A tyrosine, set in a helix among leucines, marked the binding site on a DUF4145 domain-containing protein from Streptomyces. Its ring offered a broad surface for packing, and its hydroxyl could form hydrogen bonds.

Target sequence: MDDFDDSTLEELAAMISGDEAGMKRRGGWELAPFLRRAGWDDVPDHDGSPRNPWLLDLLRERKEDDAGDIERVVLRLADRREYQQQPSEYTPVIERLQEVLALEGRCVDYRNGRPSLTEYDPDEPPRPQRVELKVTITDIVADPDLARAVQLRLDEAHTCQEHGAYTSAVIMLGSLLEGVLVHAAEVRPASEPLSKPLRSAGMQDLVQHAYVNGWIDQDAKMASELLRTYRNLVHPLAEKRAKHSADFDTADLCWSTVNAVLNDLAASGV

Starting 79-residue minibinder: SEAKKRAEKAIKELEEKAEEILENLNKMTPEEEYQAMEDLVQAVDEAAAENPDYASEIYEVLAEFLKGKMRIILERINR

Predicted structure:
Amino acid sequence: MDDFDDSTLEELAAMISGDEAGMKRRGGWELAPFLRRAGWDDVPDHDGSPRNPWLLDLLRERKEDDAGDIERVVLRLADRREYQQQPSEYTPVIERLQEVLALEGRCVDYRNGRPSLTEYDPDEPPRPQRVELKVTITDIVADPDLARAVQLRLDEAHTCQEHGAYTSAVIMLGSLLEGVLVHAAEVRPASEPLSKPLRSAGMQDLVQHAYVNGWIDQDAKMASELLRTYRNLVHPLAEKRAKHSADFDTADLCWSTVNAVLNDLAASGV
Amino acid sequence: SEAKKRAEKAIKELEEKAEEILENLNKMTPEEEYQAMEDLVQAVDEAAAENPDYASEIYEVLAEFLKGKMRIILERINR
Repeated sequence: MDDFDDSTLEELAAMISGDEAGMKRRGGWELAPFLRRAGWDDVPDHDGSPRNPWLLDLLRERKEDDAGDIERVVLRLADRREYQQQPSEYTPVIERLQEVLALEGRCVDYRNGRPSLTEYDPDEPPRPQRVELKVTITDIVADPDLARAVQLRLDEAHTCQEHGAYTSAVIMLGSLLEGVLVHAAEVRPASEPLSKPLRSAGMQDLVQHAYVNGWIDQDAKMASELLRTYRNLVHPLAEKRAKHSADFDTADLCWSTVNAVLNDLAASGV
Repeated sequence: SEAKKRAEKAIKELEEKAEEILENLNKMTPEEEYQAMEDLVQAVDEAAAENPDYASEIYEVLAEFLKGKMRIILERINR
């Protein structure tokens, strides 16, 4: 069923206007341009009336005339280009949007960096979209002081993500991944030696070492290498620098990468 | 304006190349995947060198591609 409930249209209007704390606020003059960026044609200029009722009336009309226009609004609200000037404003919008869409049996996913709308059945939910940690840190790290330090880093990264500090979360998760791989290289018997002194080994060396020794599989290796490359590209001091900062979705991908490695390390530990 | 139009054209072409790679990623051999990745990185580097005032916008294409590739790989892990 593709027909959005009226209460969902009310929530969409509220997310567009952005009056809730932390959301991107759009003044009256910004409303029609937003709808045009979403791909609507024949959008009237805002007439000075209250913003939410004006938006809701338009959403109701478009639902009756071209239901695809509602999906265009959903996708534009989820488009991180709307939040470039203050990326922290994305998180409260996307979190609310995903909650509302779940009640409609839908969710937003990102393909090639672009949002897309997919089916979600709450009665038969899809398989988990992220890799979950299946073990405790003490299953991977026997030293209790190191296990506590690793857990502290995880908790700090979680706090960063909760508060919209996504670049910090990504950096902390990358540092944790390196530390765990260094530890594994220190304590595990290796059939293949590390190609350089451990103190000189970077993430790429550590990931390759773990892979050739069978501690992580190929996909965990590939995800870790992609995380490293992404981190280097978005770093503020990078020679080659992308125009964006990490977002909520990126932080989730990094969590999945770390969890995949931790799960593999636990499974391969002896 | 003319420099901007050239950069926008380059970005669009790179986005199309990146999207094609991601759409076919699970059908590629490891060798094809490696080569496609290397070709994209080289094309991004060349476009950024040819359009230095828009280099950050051009590297955005690569950053979004890396996210997309991570997602696909992690979906394989999660199966």

All complex structures were predicted, and every effect on binding was computed from those models, not measured. Each design was made from, and compared with, the best one so far, called the template. Below, residues numbered up to 79 belong to the binder and higher numbers to the target.

The binder began with its third helix across the site. L66, K67 and M70 gathered around the target's tyrosine, Y230, with Y59 toward one end of the interface and I73, L74 and I77 toward the other.

## Design 1: A55E and Y59W

Predicted affinity decreased with A55E and Y59W. Y59 had rested against the target's L233, K240 and A242, and tryptophan kept L233 and K240 but lost A242. The larger ring may have fitted less well between helix and loop. Position 55 had no persistent target contact as either residue.

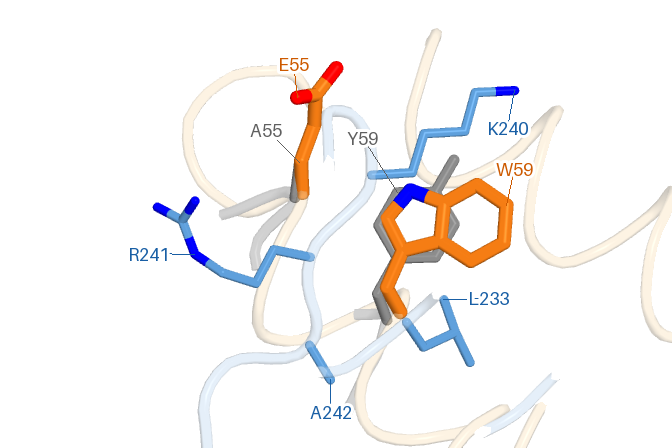
Y59W and A55E near target L233, K240, R241 and A242, with old side chains gray, new ones orange and target residues blue. Throughout, dashed lines are the polar contacts of just the one model drawn; the description keeps to bonds found in a majority of the models.

## Design 2: L62V and K67N

L62V with K67N caused a large decrease in predicted affinity, and the binder could not be placed reliably. L62 had touched the target's L233. K67 had lain along Y230 and L253, hydrogen-bonded to T250 and formed a salt bridge with D247. Short, neutral asparagine could hardly supply both that reach and that charge, although the smaller valine may also have contributed.

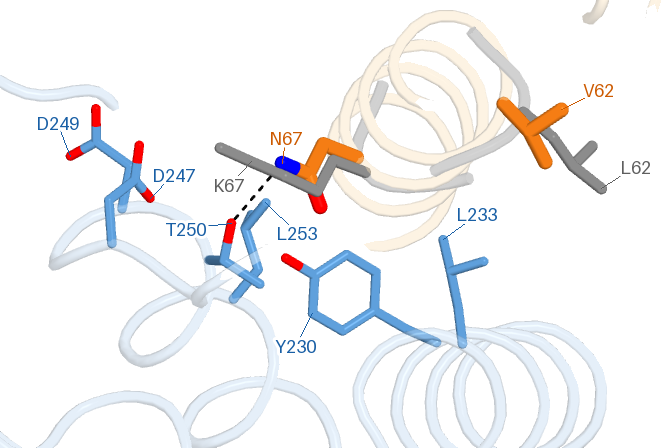
K67N and L62V with target Y230, L233, D247, T250 and L253.

## Design 3: E19K and S56D

Combining E19K and S56D decreased predicted affinity sharply. S56 had hydrogen-bonded to the backbone of the target's R241 and K243, whereas aspartate only leaned against K243. Unlike serine, its side chain cannot normally donate a hydrogen bond. The binder's second helix gained contacts, but A63 and K67 left Y230. Position 19 stayed clear of the target.

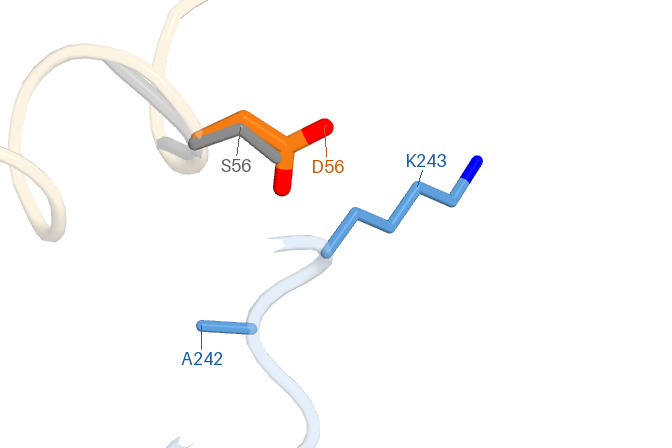
S56D beside target A242 and K243, with the old binder superimposed on the new pose.

## Design 4: L66F and I77M

The pair L66F and I77M brought a steep decrease in predicted affinity and left the binding mode uncertain. L66 had sat against the target's T229 and Y230, and I77 among V131, D219 and A260. A rigid ring might have crowded the former site, or flexible methionine fitted the latter poorly.

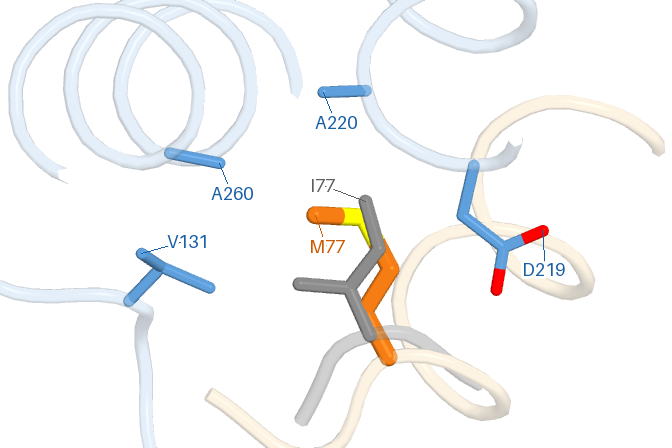
I77M among target V131, D219, A220 and A260.

## Design 5: A63S and M70F

With A63S and M70F, predicted affinity decreased greatly, and no dependable complex emerged. A63 had touched the target's Y230, while M70 had nestled among L226, L227, Y230 and L253. Methionine can bend into such a hollow in ways phenylalanine cannot. That was a plausible cause, though serine also added polarity beside the target's ring.

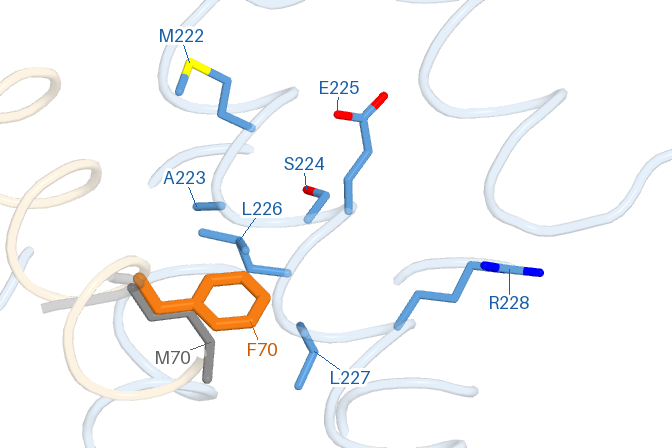
M70F against target residues M222 to R228, with the variant superimposed on the earlier design's pose.

## Design 6: L74Y and R79E

L74Y and R79E together produced a large decrease in predicted affinity, again without a trustworthy placement. L74 had fitted between the target's A223, L253 and S256, where tyrosine may have been too bulky. R79 had been near the like-charged R127, but any benefit from reversing its charge was not apparent.

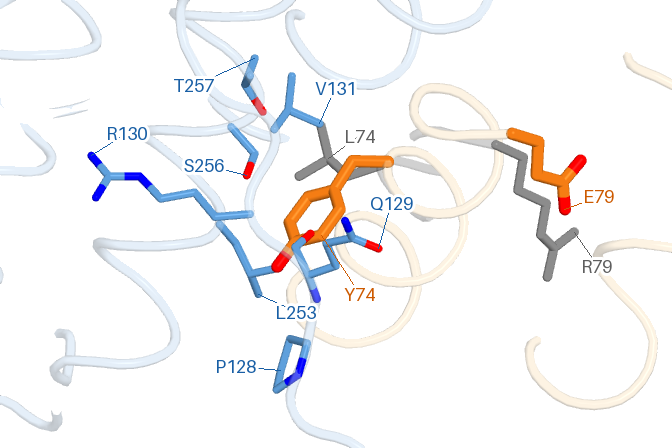
L74Y and R79E near target P128 to V131, L253, S256 and T257.

## Design 7: E64T and L74I

Predicted affinity decreased after E64T and L74I. Isoleucine kept the target's L253 and S256 but lost A223, suggesting that shape mattered even at equal size. Threonine gave up the faint contact of E64 with H244. Farther away, the salt bridge from the binder's D45 to K240 disappeared.

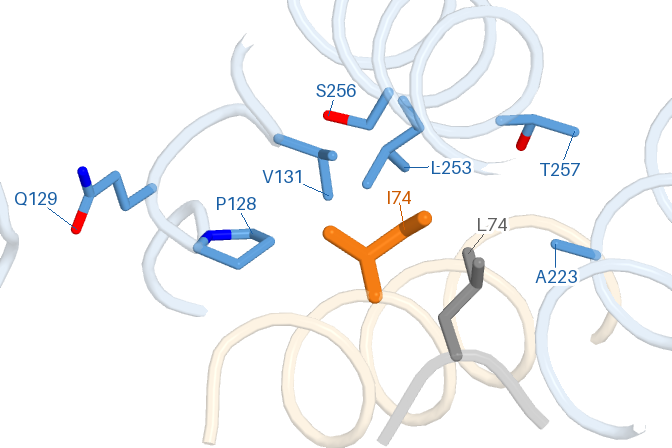
L74I with target V131, A223, L253, S256 and T257.

## Design 8: E57A and L74H

Introducing E57A and L74H decreased predicted affinity. Histidine hydrogen-bonded to the target's T257 and the backbone of L253, but lost A223. Polar groups give up water on burial, so the new bonds may have gained little. Alanine at 57 no longer reached K243, and the binder's Y59 and A63 parted from L233 and Y230, respectively.

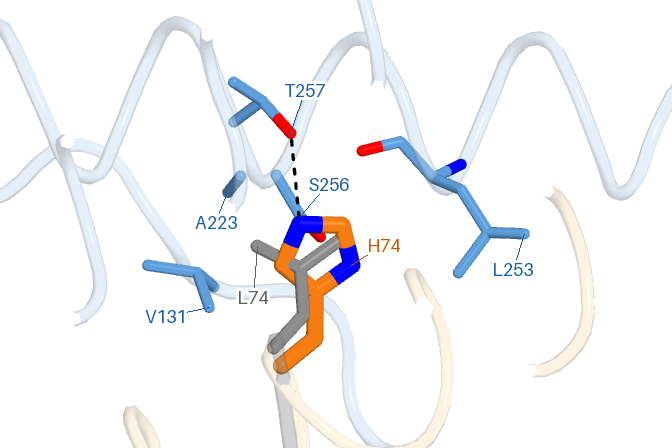
L74H with target V131, A223, L253, S256 and T257.

## Design 9: K69M and I73M

K69M and I73M increased predicted affinity. K69 had touched only the target's L226, whereas M69 also reached M222, plausibly covering this greasy patch better without carrying a charge. M73 kept M222 and A223 but released D219. On the second helix, the binder's Y34 gained a hydrogen bond to Q204 and contacts with M222 and E225, although the D45 salt bridge was lost. Neither change could be credited alone, and both entered the new template.

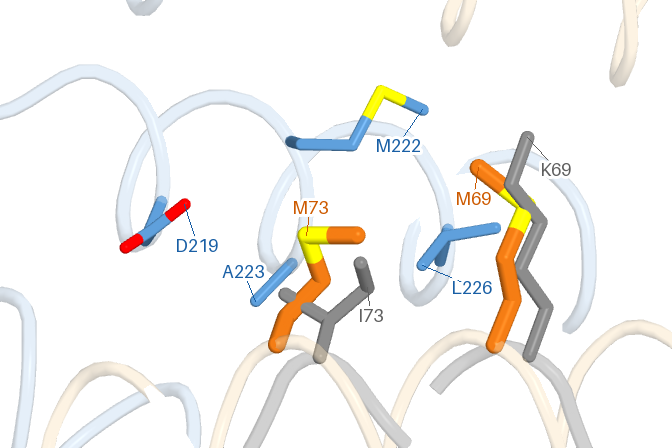
I73M and K69M facing target D219, M222, A223 and L226.

## Design 10: L66E and L74M

Relative to the new template, L66E with L74M decreased predicted affinity. Glutamate hydrogen-bonded to the target's T229 and the backbone of Y230, but put a charge beside L226, probably at a cost in lost hydration. M74 traded leucine's contacts with V131 and L253 for P128 and T257.

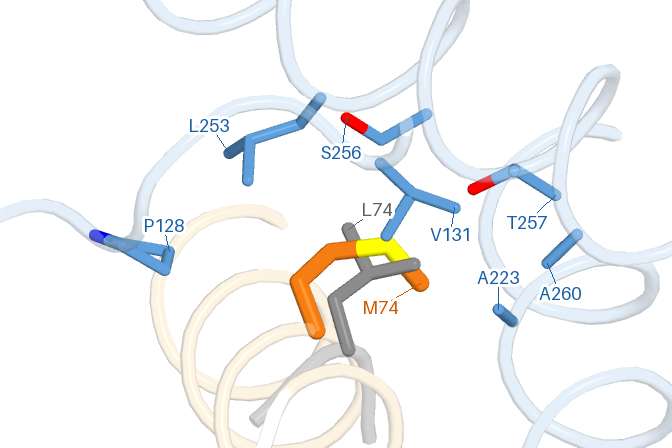
L74M near target P128, V131, L253, S256 and T257.

## Design 11: L62A and A63D

A decrease in predicted affinity followed L62A and A63D. Alanine at 62 still touched the target's L233, though with less surface to offer. Position 63 exchanged its contact with H244 for packing and a hydrogen bond with Y230. Meanwhile, the binder's Y59 and E60 lost their hydrogen bonds to R241 and H244, so the new bond may have come at the expense of the adjoining loop.

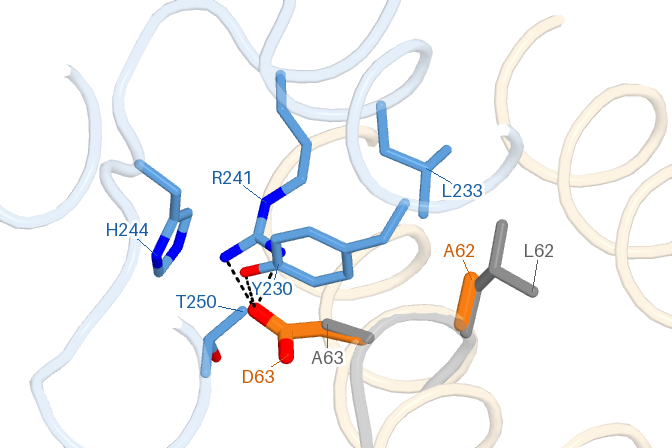
A63D and L62A with target Y230, L233, R241, H244 and T250.

## Design 12: Y34M and E60L

Y34M and E60L decreased predicted affinity. Methionine preserved tyrosine's contacts with the target's M222 and E225, but not its hydrogen bond to Q204. Likewise, leucine touched H244 and N112 but could not replace glutamate's hydrogen bond to H244. The binder's M37 also left M222 and L226. Nonpolar contact seemed a poor substitute at one or both positions.

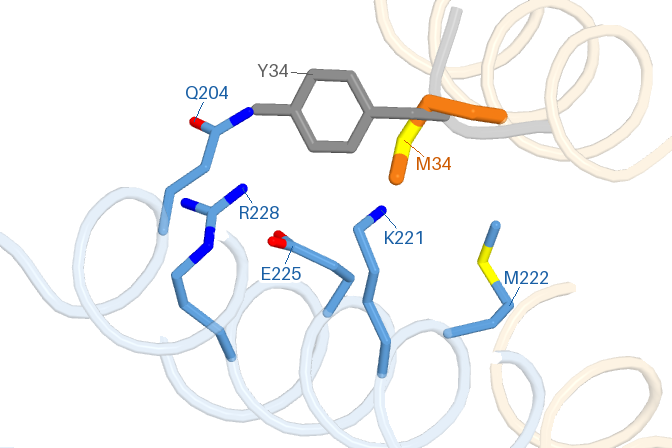
Y34M beside target Q204, K221, M222, E225 and R228.

## Design 13: L74F and N78R

Predicted affinity decreased steeply with L74F and N78R. Phenylalanine added the target's A223 and T257 to leucine's contacts, yet the binder's M69 lost M222 and I77 lost A220, as though the ring had displaced the helix. N78 had only grazed the loop from Q129 to V131. Arginine hydrogen-bonded to the backbone of P128 but brought positive charge near R127.

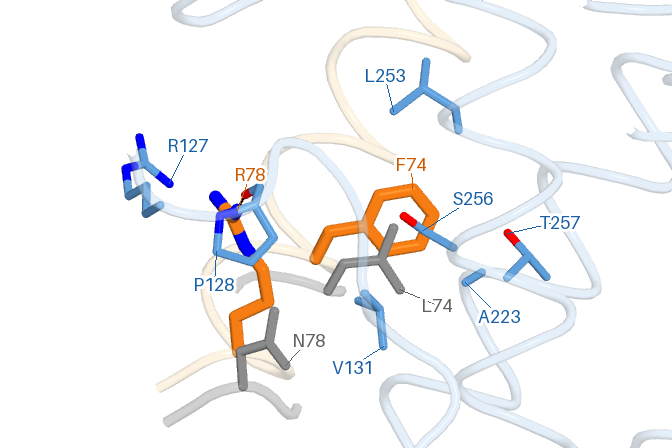
L74F and N78R with target R127, P128, V131, A223, L253, S256 and T257.

## Design 14: F65L and M73I

The combination of F65L and M73I increased predicted affinity. The restored isoleucine regained the target's D219 while keeping M222 and A223. Position 65 had no lasting target contact before or after, so any effect there was presumably indirect. The binder's M37 gained T229, but Y34 and M69 lost M222, and the contacts did not clearly explain the gain. This design became the template.

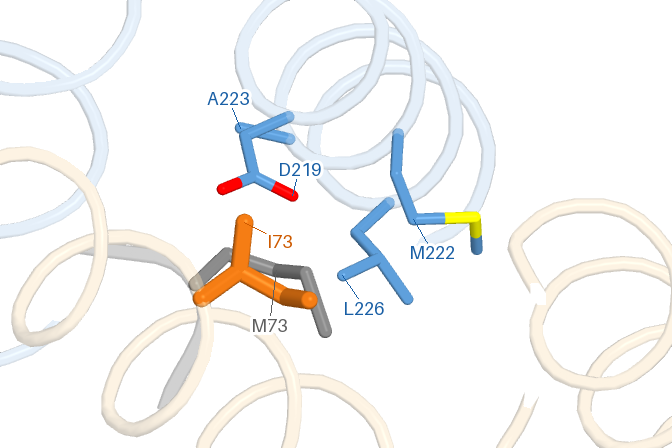
M73I with target D219, M222, A223 and L226, the old binder superimposed on the new pose.

## Design 15: L22D and L66F

L22D with L66F led to a large decrease in predicted affinity, and the binder shifted on the target. Phenylalanine lost T229, kept Y230 and reached L226 and L227, while the binder's Y34 lost its hydrogen bond to Q204. As in design 4, the ring may have been too large. Position 22 stayed off the interface, but aspartate there could have disturbed the binder's own fold.

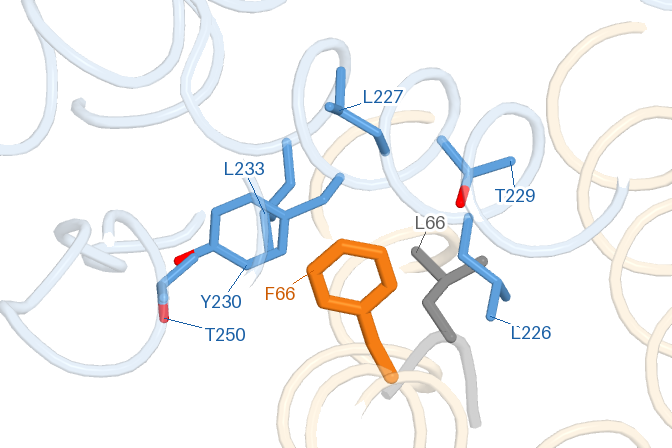
L66F among target L226, L227, T229, Y230, L233 and T250.

## What the target favored

Design 14 was the best overall, with a confidently modelled interface and a large increase in predicted affinity over the start. It differed from the starting binder only by F65L and K69M.

Final sequence: SEAKKRAEKAIKELEEKAEEILENLNKMTPEEEYQAMEDLVQAVDEAAAENPDYASEIYEVLAELLKGMMRIILERINR

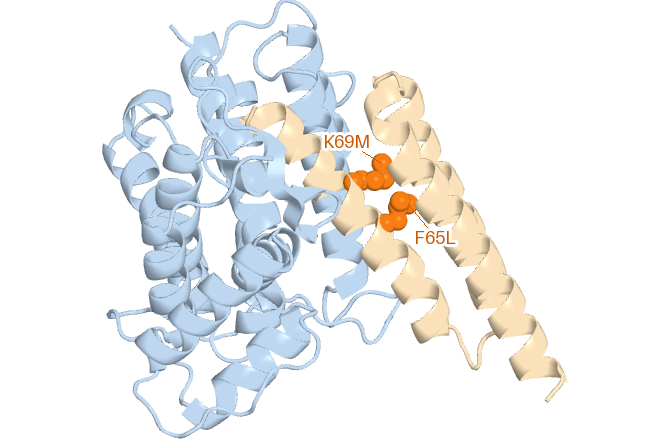
The final complex, with the target pale blue, the binder pale orange and side chains that differ from the start as orange spheres.

Because the changes came in pairs, preferences at single positions remained inferences. The predictions favored a non-aromatic, hydrophobic stripe on the binder's third helix: L62 against the target's L233, L66 against T229 and Y230, M69 and M70 against L226, I73 beside M222 and A223, L74 against L253 and S256, and I77 between V131 and A260. M37 extended this surface from the second helix, and position 63 stayed small.

Around that stripe, the models favored long charged side chains, with the binder's K67, D45 and R76 pairing with the target's D247, K240 and D219. They also retained hydrogen bonds from Y34 to Q204 and from E60 to H244, and the Y59 ring against L233 and the neighboring loop.

The predictions argued against large aromatic rings at 66, 70 and 74, acidic residues at 56, 63 and 66, and a short, neutral residue at 67. Every design that replaced L74 had lower predicted affinity, even when it made new contacts, so the models favored keeping leucine there.